# Fitting a helical minibinder to an SMI1/KNR4 family protein

How does a binder grip a surface where acidic side chains lie among exposed aromatic rings? Carboxylates are costly to pull out of water without a polar partner, while rings tend to prefer cover. This site on a bacterial SMI1/KNR4 family protein presents both.

Target sequence: MEAWQPITVDELEALVADQLPGCSPAQQAAFARYRVPFYSVPFQRSFGLEQALVVAELPSGLLYYEDVEDGFEVGVLDADGILHDHGCNQLELTYALSRAGF

Starting binder, 93 residues: SRQRRREMAADLRAKERFVRRIDSNLVDNHAREAELAREVAAAERRAGSASDREELARLRQQLANVQRRIRRITKYRGQLKDEIAELRRQLAQ

All structures and binding effects here are computed estimates, and none has been tested by experiment. Each candidate is compared with the parent sequence, the best design so far, and mutations always refer to the binder.

## The two helices at the interface

What does Asn25Arg + Tyr76Asp do? Computed binding goes down sharply, and the model cannot place the binder reliably. In the parent, Asn25 on helix 1 hydrogen-bonds to target Glu69, while Tyr76 on helix 2 rests against target Trp4, Glu50 and Val68 and hydrogen-bonds to Glu50. Aspartate would remove the ring and bring negative charge toward that glutamate, a plausible cause of the drop.

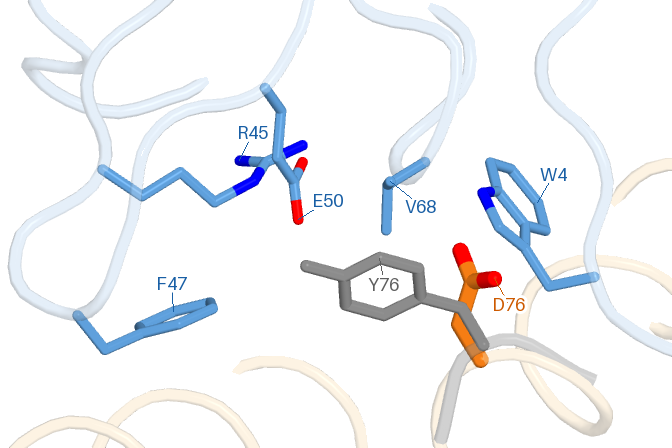
Tyr76Asp laid onto the parent's pose, with the old side chain gray, the new one orange, and target Trp4, Glu50 and Val68 blue. The close-ups each come from a single predicted structure, whose polar contacts are dashed; the discussion ignores those that don't recur across predictions.

How does Lys15Ile + Asn25Arg compare? It comes out about level, so the parent stays. Binder Ile15 touches target Phe47 as lysine did. Binder Arg25 forms a salt bridge with target Glu69 and a hydrogen bond to the Cys88 backbone, yet the extra contacts bring no clear predicted gain.

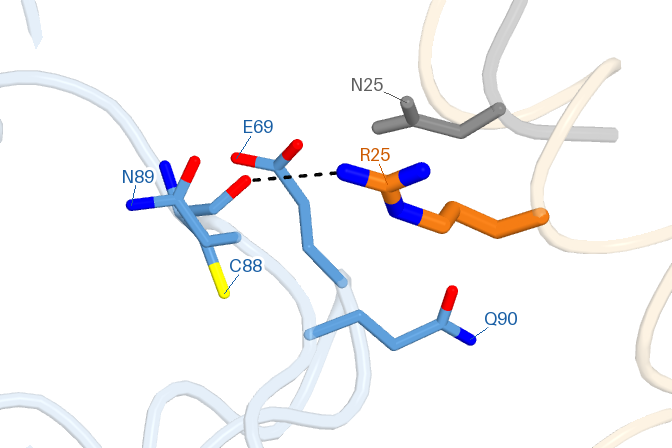
Asn25Arg beside target Glu69, Cys88 and Gln90.

Does Ala14Asp + Arg68Ala shift the prediction? Computed binding is essentially unchanged. Binder Ala14 sits against target Ser46 and Phe47, which aspartate only grazes. Binder Arg68 has just a glancing contact with target Leu15, so alanine probably sacrifices little.

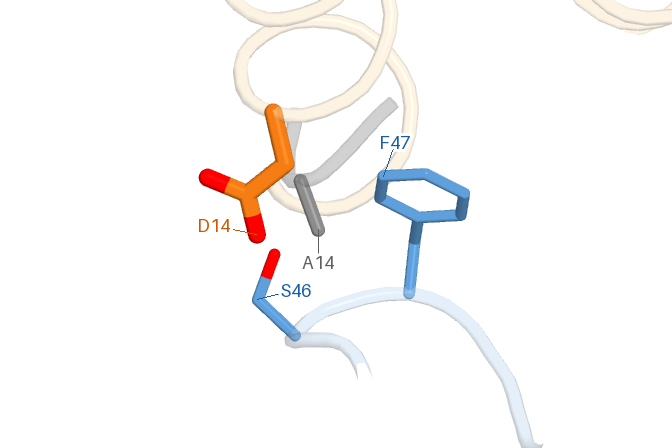
Ala14Asp beside target Ser46 and Phe47.

What follows from Arg21Pro + Gln79Ser? The calculation strongly disfavors it and finds no dependable bound arrangement. In the parent, Arg21 forms salt bridges with target Glu69 and Asp85, whereas Gln79 merely brushes target Trp4. Proline is the likelier culprit, since it removes the charge and the backbone NH that helps hold a helix together.

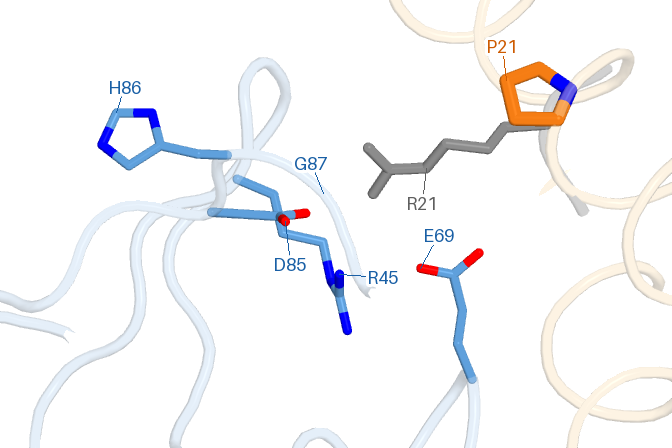
Arg21Pro laid onto the parent's pose, near target Arg45, Glu69 and Asp85.

## Around target Trp4 and Glu69

How does Asn25Lys + Lys75Leu fare? Computed binding goes up, and this candidate becomes the parent sequence. Where asparagine hydrogen-bonded to target Glu69, binder Lys25 lies along Glu69, Asp70 and Gln90, engaging both the carboxylate and the backbone of Asp70. Binder Leu75 gives up a salt bridge with target Glu2 but still touches Glu2 and Trp4. An amine among acids and a hydrocarbon beside a ring are both reasonable matches, and either could account for the gain.

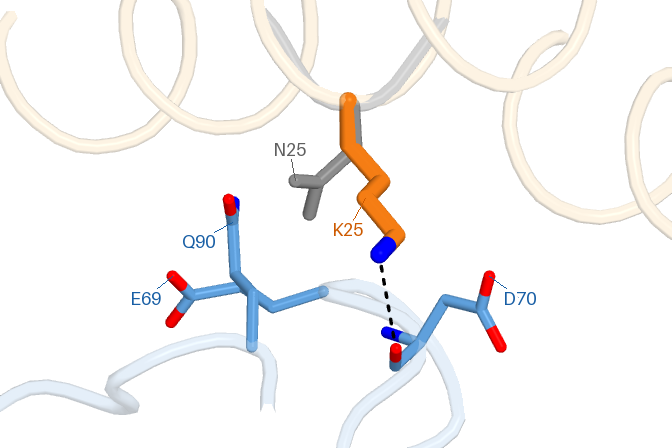
Asn25Lys near target Glu69, Asp70 and Gln90, with the old binder laid onto the new pose.

What about Arg68Tyr + Tyr76Glu? This pair is heavily disfavored by the calculation, which leaves the binder's placement uncertain. It removes binder Arg68's salt bridge with target Glu11, along with the Tyr76 ring and its hydrogen bonds to target Arg45 and Glu50. As with aspartate, an acid at position 76 is probably repelled by Glu50.

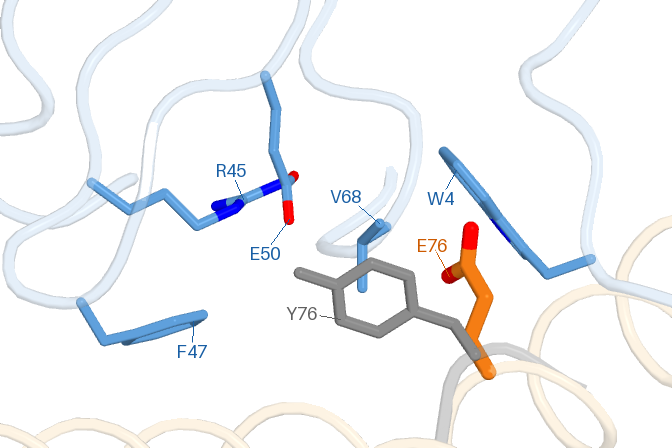
Tyr76Glu laid onto the parent's pose, among target Trp4, Arg45, Glu50 and Val68.

Where does Phe18Lys + Arg69Tyr land? The calculation rates it close to the parent, which is retained. Binder Phe18 covers target Arg45, Phe47, Val68 and Glu69. Lysine keeps the Phe47 contact and pairs with Glu69, but sits near the positive Arg45. Binder Tyr69 trades a salt bridge with target Asp70 for a hydrogen bond to the Val68 backbone. Gains and losses may cancel.

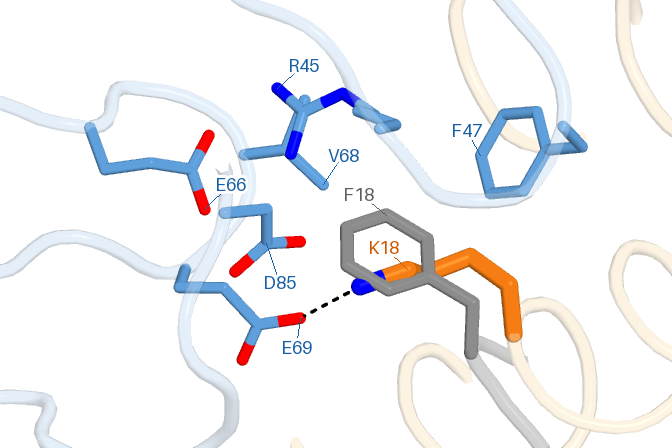
Phe18Lys among target Arg45, Phe47, Val68 and Glu69.

What is the effect of Lys25Ser + Asp52Gly? It is favored by the calculation, and both mutations pass into the parent sequence. Binder Ser25 drops lysine's links to target Asp70 and hydrogen-bonds to the Glu69 backbone, as a short hydroxyl side chain can. Binder position 52, in helix 2, has no lasting target contact before or after. The contacts do not readily explain the gain.

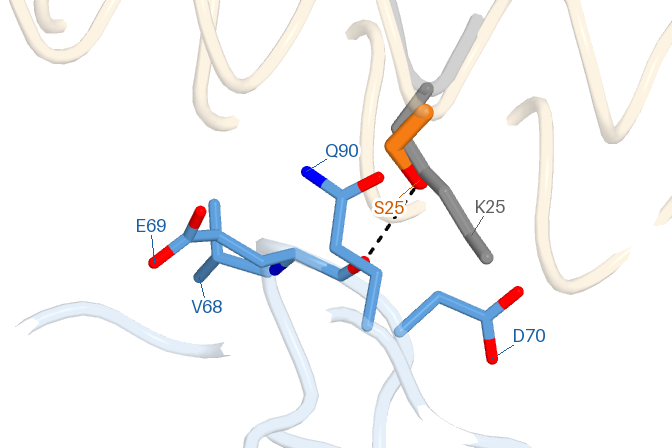
Lys25Ser near target Glu69, Asp70 and Gln90.

## Helix 2 and the target's aromatic rings

How does the model respond to Arg72Lys + Tyr76Arg? Computed binding falls a long way. Binder Lys72 keeps arginine's salt bridge with target Glu11, but exchanges packing against Pro6 and Ile7 for backbone hydrogen bonds with Trp4 and Pro6. Binder Arg76 pairs with target Glu50 while approaching the like charge of Arg45. Neutral tyrosine can hydrogen-bond to both, which may suit this spot better than either charge.

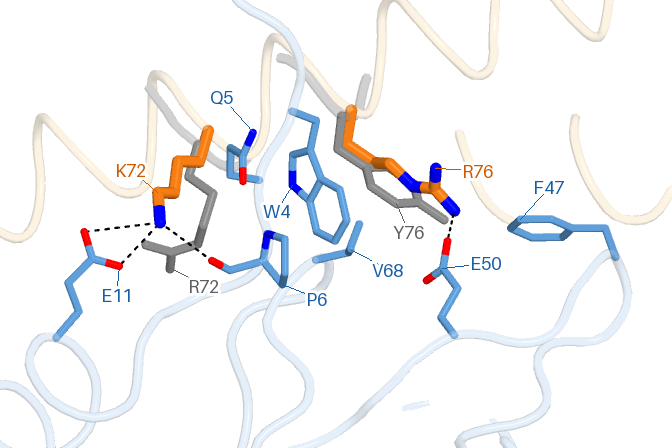
Arg72Lys + Tyr76Arg with target Trp4, Pro6, Glu11 and Glu50.

What happens with Arg71Val + Leu80Tyr? The calculation disfavors it by a wide margin. Binder Arg71 has a salt bridge with target Glu2, whereas valine makes no stable contact. Binder Tyr80 meets target Phe47 as leucine did, but contacts disappear elsewhere, including binder Ile73 against target Val68. The lost charge, the larger side chain or both could be responsible.

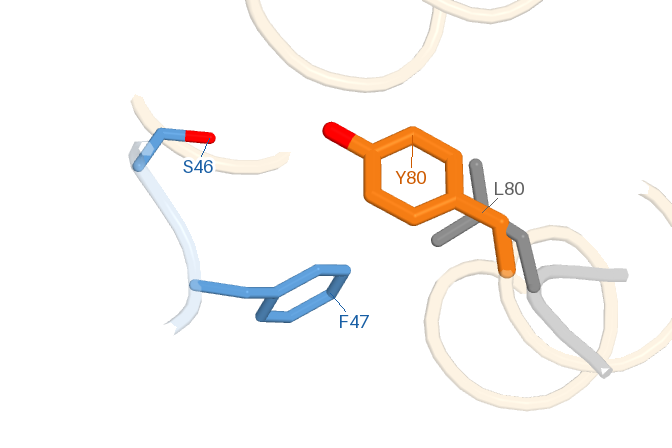
Leu80Tyr beside target Ser46 and Phe47.

## Helix 1 and the acidic loops

What does Ile22Leu + Ser25Lys bring? Computed binding rises, making this the new parent sequence. Binder residue 22 shifts its packing from target Val68 to Glu69. Lys25 replaces serine's backbone hydrogen bond with a salt bridge to target Glu69, also touching Gln90 and bonding to the Cys88 backbone. Binder Arg21 regains its pairing with target Asp85. Since favored pairs have both removed and restored Lys25, its value may depend on its neighbors.

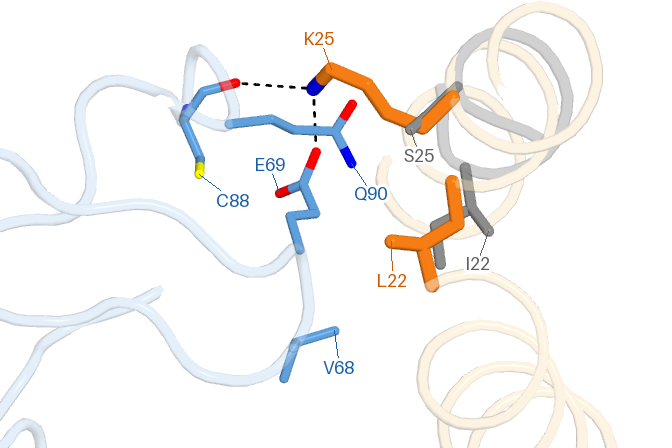
Ile22Leu + Ser25Lys near target Val68, Glu69, Cys88 and Gln90, with the old binder laid onto the new pose.

How does Arg21Asn + Arg69Glu turn out? There is a large drop in computed binding. Binder Asn21 offers a hydrogen bond to target Glu69 in place of salt bridges with Glu69 and Asp85. Binder residue 69 still touches target Asp70, but now sets an acid where arginine made a salt bridge. Both mutations plausibly spoil the charge match.

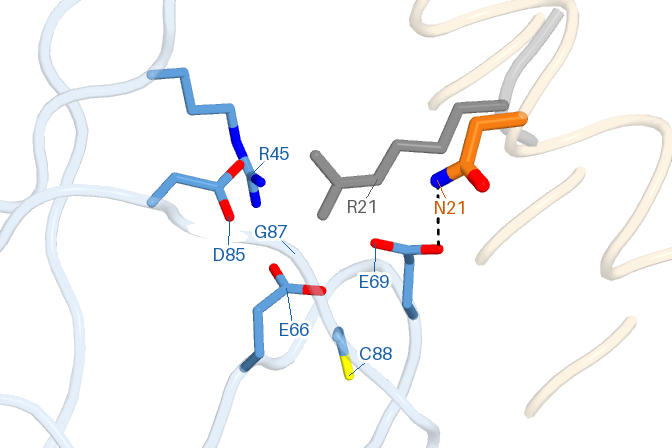
Arg21Asn near target Arg45, Glu69, Asp85 and Gly87.

Does Arg21Lys + Tyr76Phe alter the outcome? It is strongly disfavored by the calculation, conservative though both mutations look. Binder Lys21 pairs with target Glu69 but no longer with Asp85. Binder Phe76 keeps tyrosine's packing, yet cannot hydrogen-bond to target Glu50. This suggests that arginine's broad guanidinium group, tyrosine's hydroxyl or both matter.

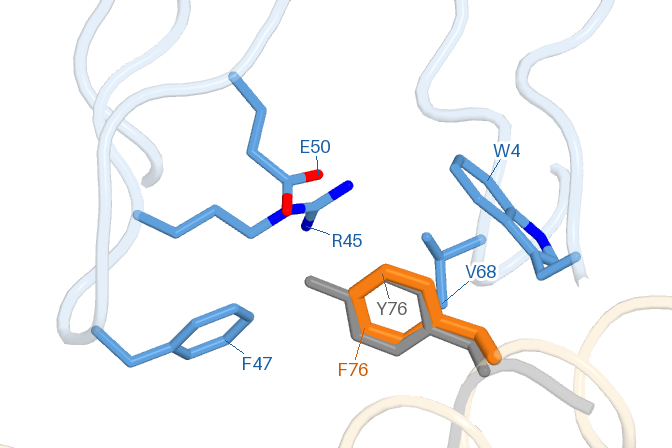
Tyr76Phe among target Trp4, Phe47, Glu50 and Val68.

## Around target Phe47, Gln90 and the N-terminus

What comes of Lys15Arg + Asn29Ser? Computed binding holds roughly steady, and neither mutation is kept. Binder Arg15 retains lysine's contact with target Phe47 and adds a hydrogen bond to its backbone. Further along helix 1, the shorter Ser29 loses asparagine's hydrogen bond to target Gln90, perhaps offsetting that addition.

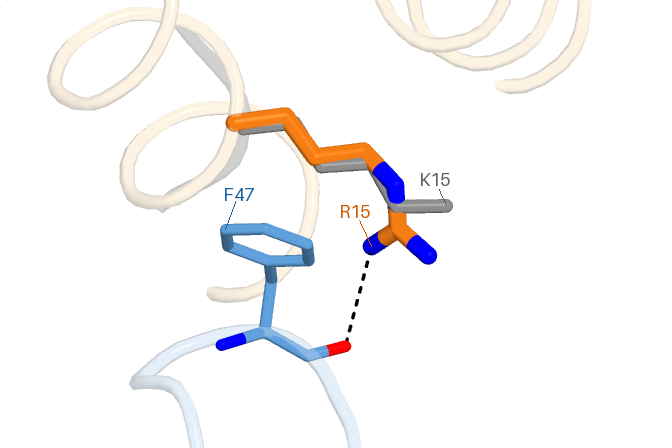
Lys15Arg beside target Phe47.

Where does Lys25Glu + Leu75Phe stand? It falls far below the parent in computed binding. Binder Glu25 hydrogen-bonds to target Gln90, but puts negative charge beside Glu69, lysine's former partner. Binder Phe75 stays against target Trp4 and touches Met1 instead of Glu2. Repulsion is the simpler explanation, though the ring's effect is not isolated.

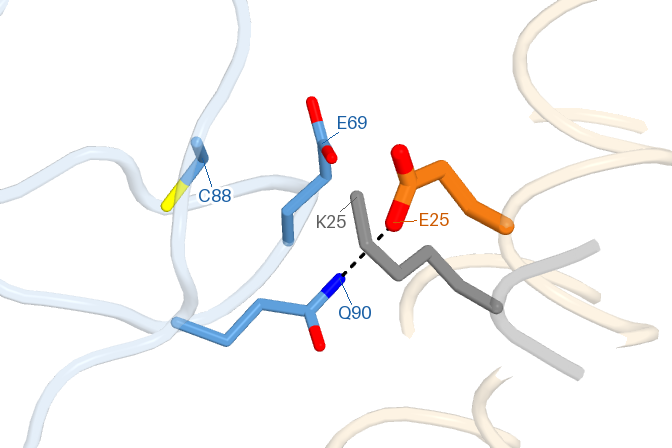
Lys25Glu near target Glu69, Cys88 and Gln90.

How is Arg17Ala + Gln79Lys rated? The calculation shows no real preference, so the parent remains. Binder Arg17 only skims target Ser46, leaving little for alanine to lose. Binder Lys79 lies more fully against target Trp4 than glutamine does, without an evident predicted benefit.

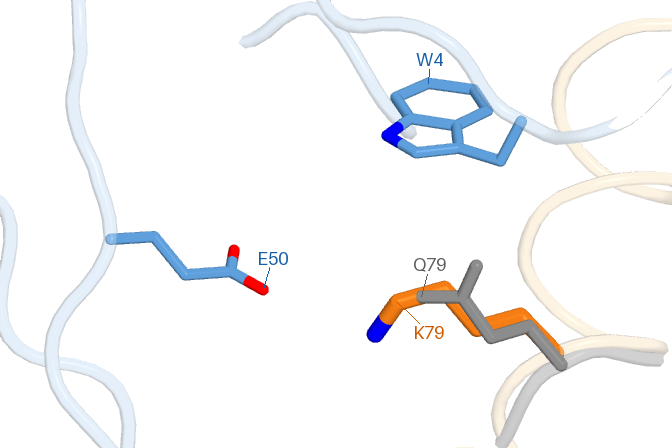
Gln79Lys near target Trp4 and Glu50.

What does Asn29Thr + Arg72Leu produce? Computed binding goes down steeply, and no trustworthy complex emerges. In the parent, Asn29 hydrogen-bonds to target Gln90. Binder Arg72 leans on target Trp4, bonds to the Gln5 and Asp67 backbones, and forms a salt bridge with Asp67. Leucine can make none of those polar links, and because the Ser29 candidate tolerates losing the Gln90 bond, suspicion falls mainly on position 72.

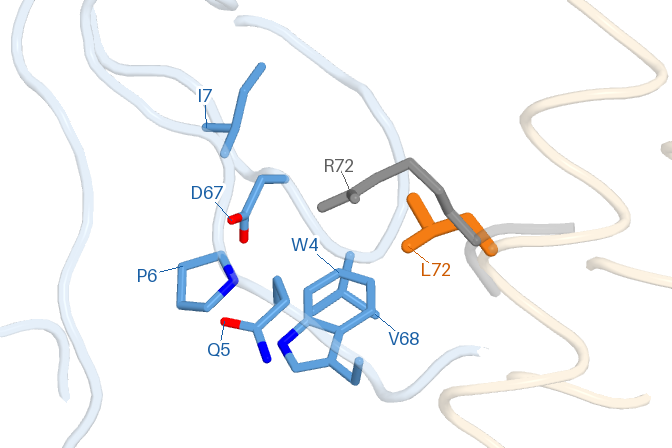
Arg72Leu laid onto the parent's pose, near target Trp4, Gln5 and Asp67.

## The whole interface

The best design overall carries Ile22Leu + Asn25Lys + Asp52Gly + Lys75Leu. The calculation favors it greatly over the start and models its interface with confidence.

Final sequence: SRQRRREMAADLRAKERFVRRLDSKLVDNHAREAELAREVAAAERRAGSASGREELARLRQQLANVQRRIRRITLYRGQLKDEIAELRRQLAQ

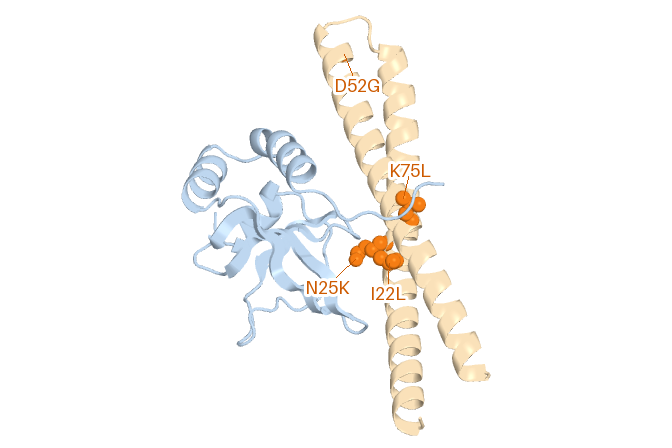
The final complex, with the target pale blue, the binder pale orange, and side chains that differ from the start as orange spheres.

The predictions favor positive side chains facing the target's acids: binder Arg21 between target Glu69 and Asp85, and binder Arg72 at target Asp67. They also favor binder Tyr76, with its ring against target Trp4, Phe47 and Val68 and its hydroxyl at Glu50. Every candidate that alters one of these three is strongly disfavored, although the paired mutations make each individual role an inference.

Around them, the preferred model places binder Leu22 against target Glu69, Leu75 against target Trp4, and Phe18 and Leu80 against target Phe47. Binder Arg69 pairs with target Asp70. Position 25 accommodates a positive or small polar side chain, with lysine in the best design, while positions 14, 15 and 17 appear tolerant.

The predictions argue against acids at binder positions 25 and 69, either charge at 76, proline at 21 and leucine at 72. They also warrant caution about removing Arg71, enlarging Leu80, or assuming that lysine and phenylalanine can stand in for Arg21 and Tyr76.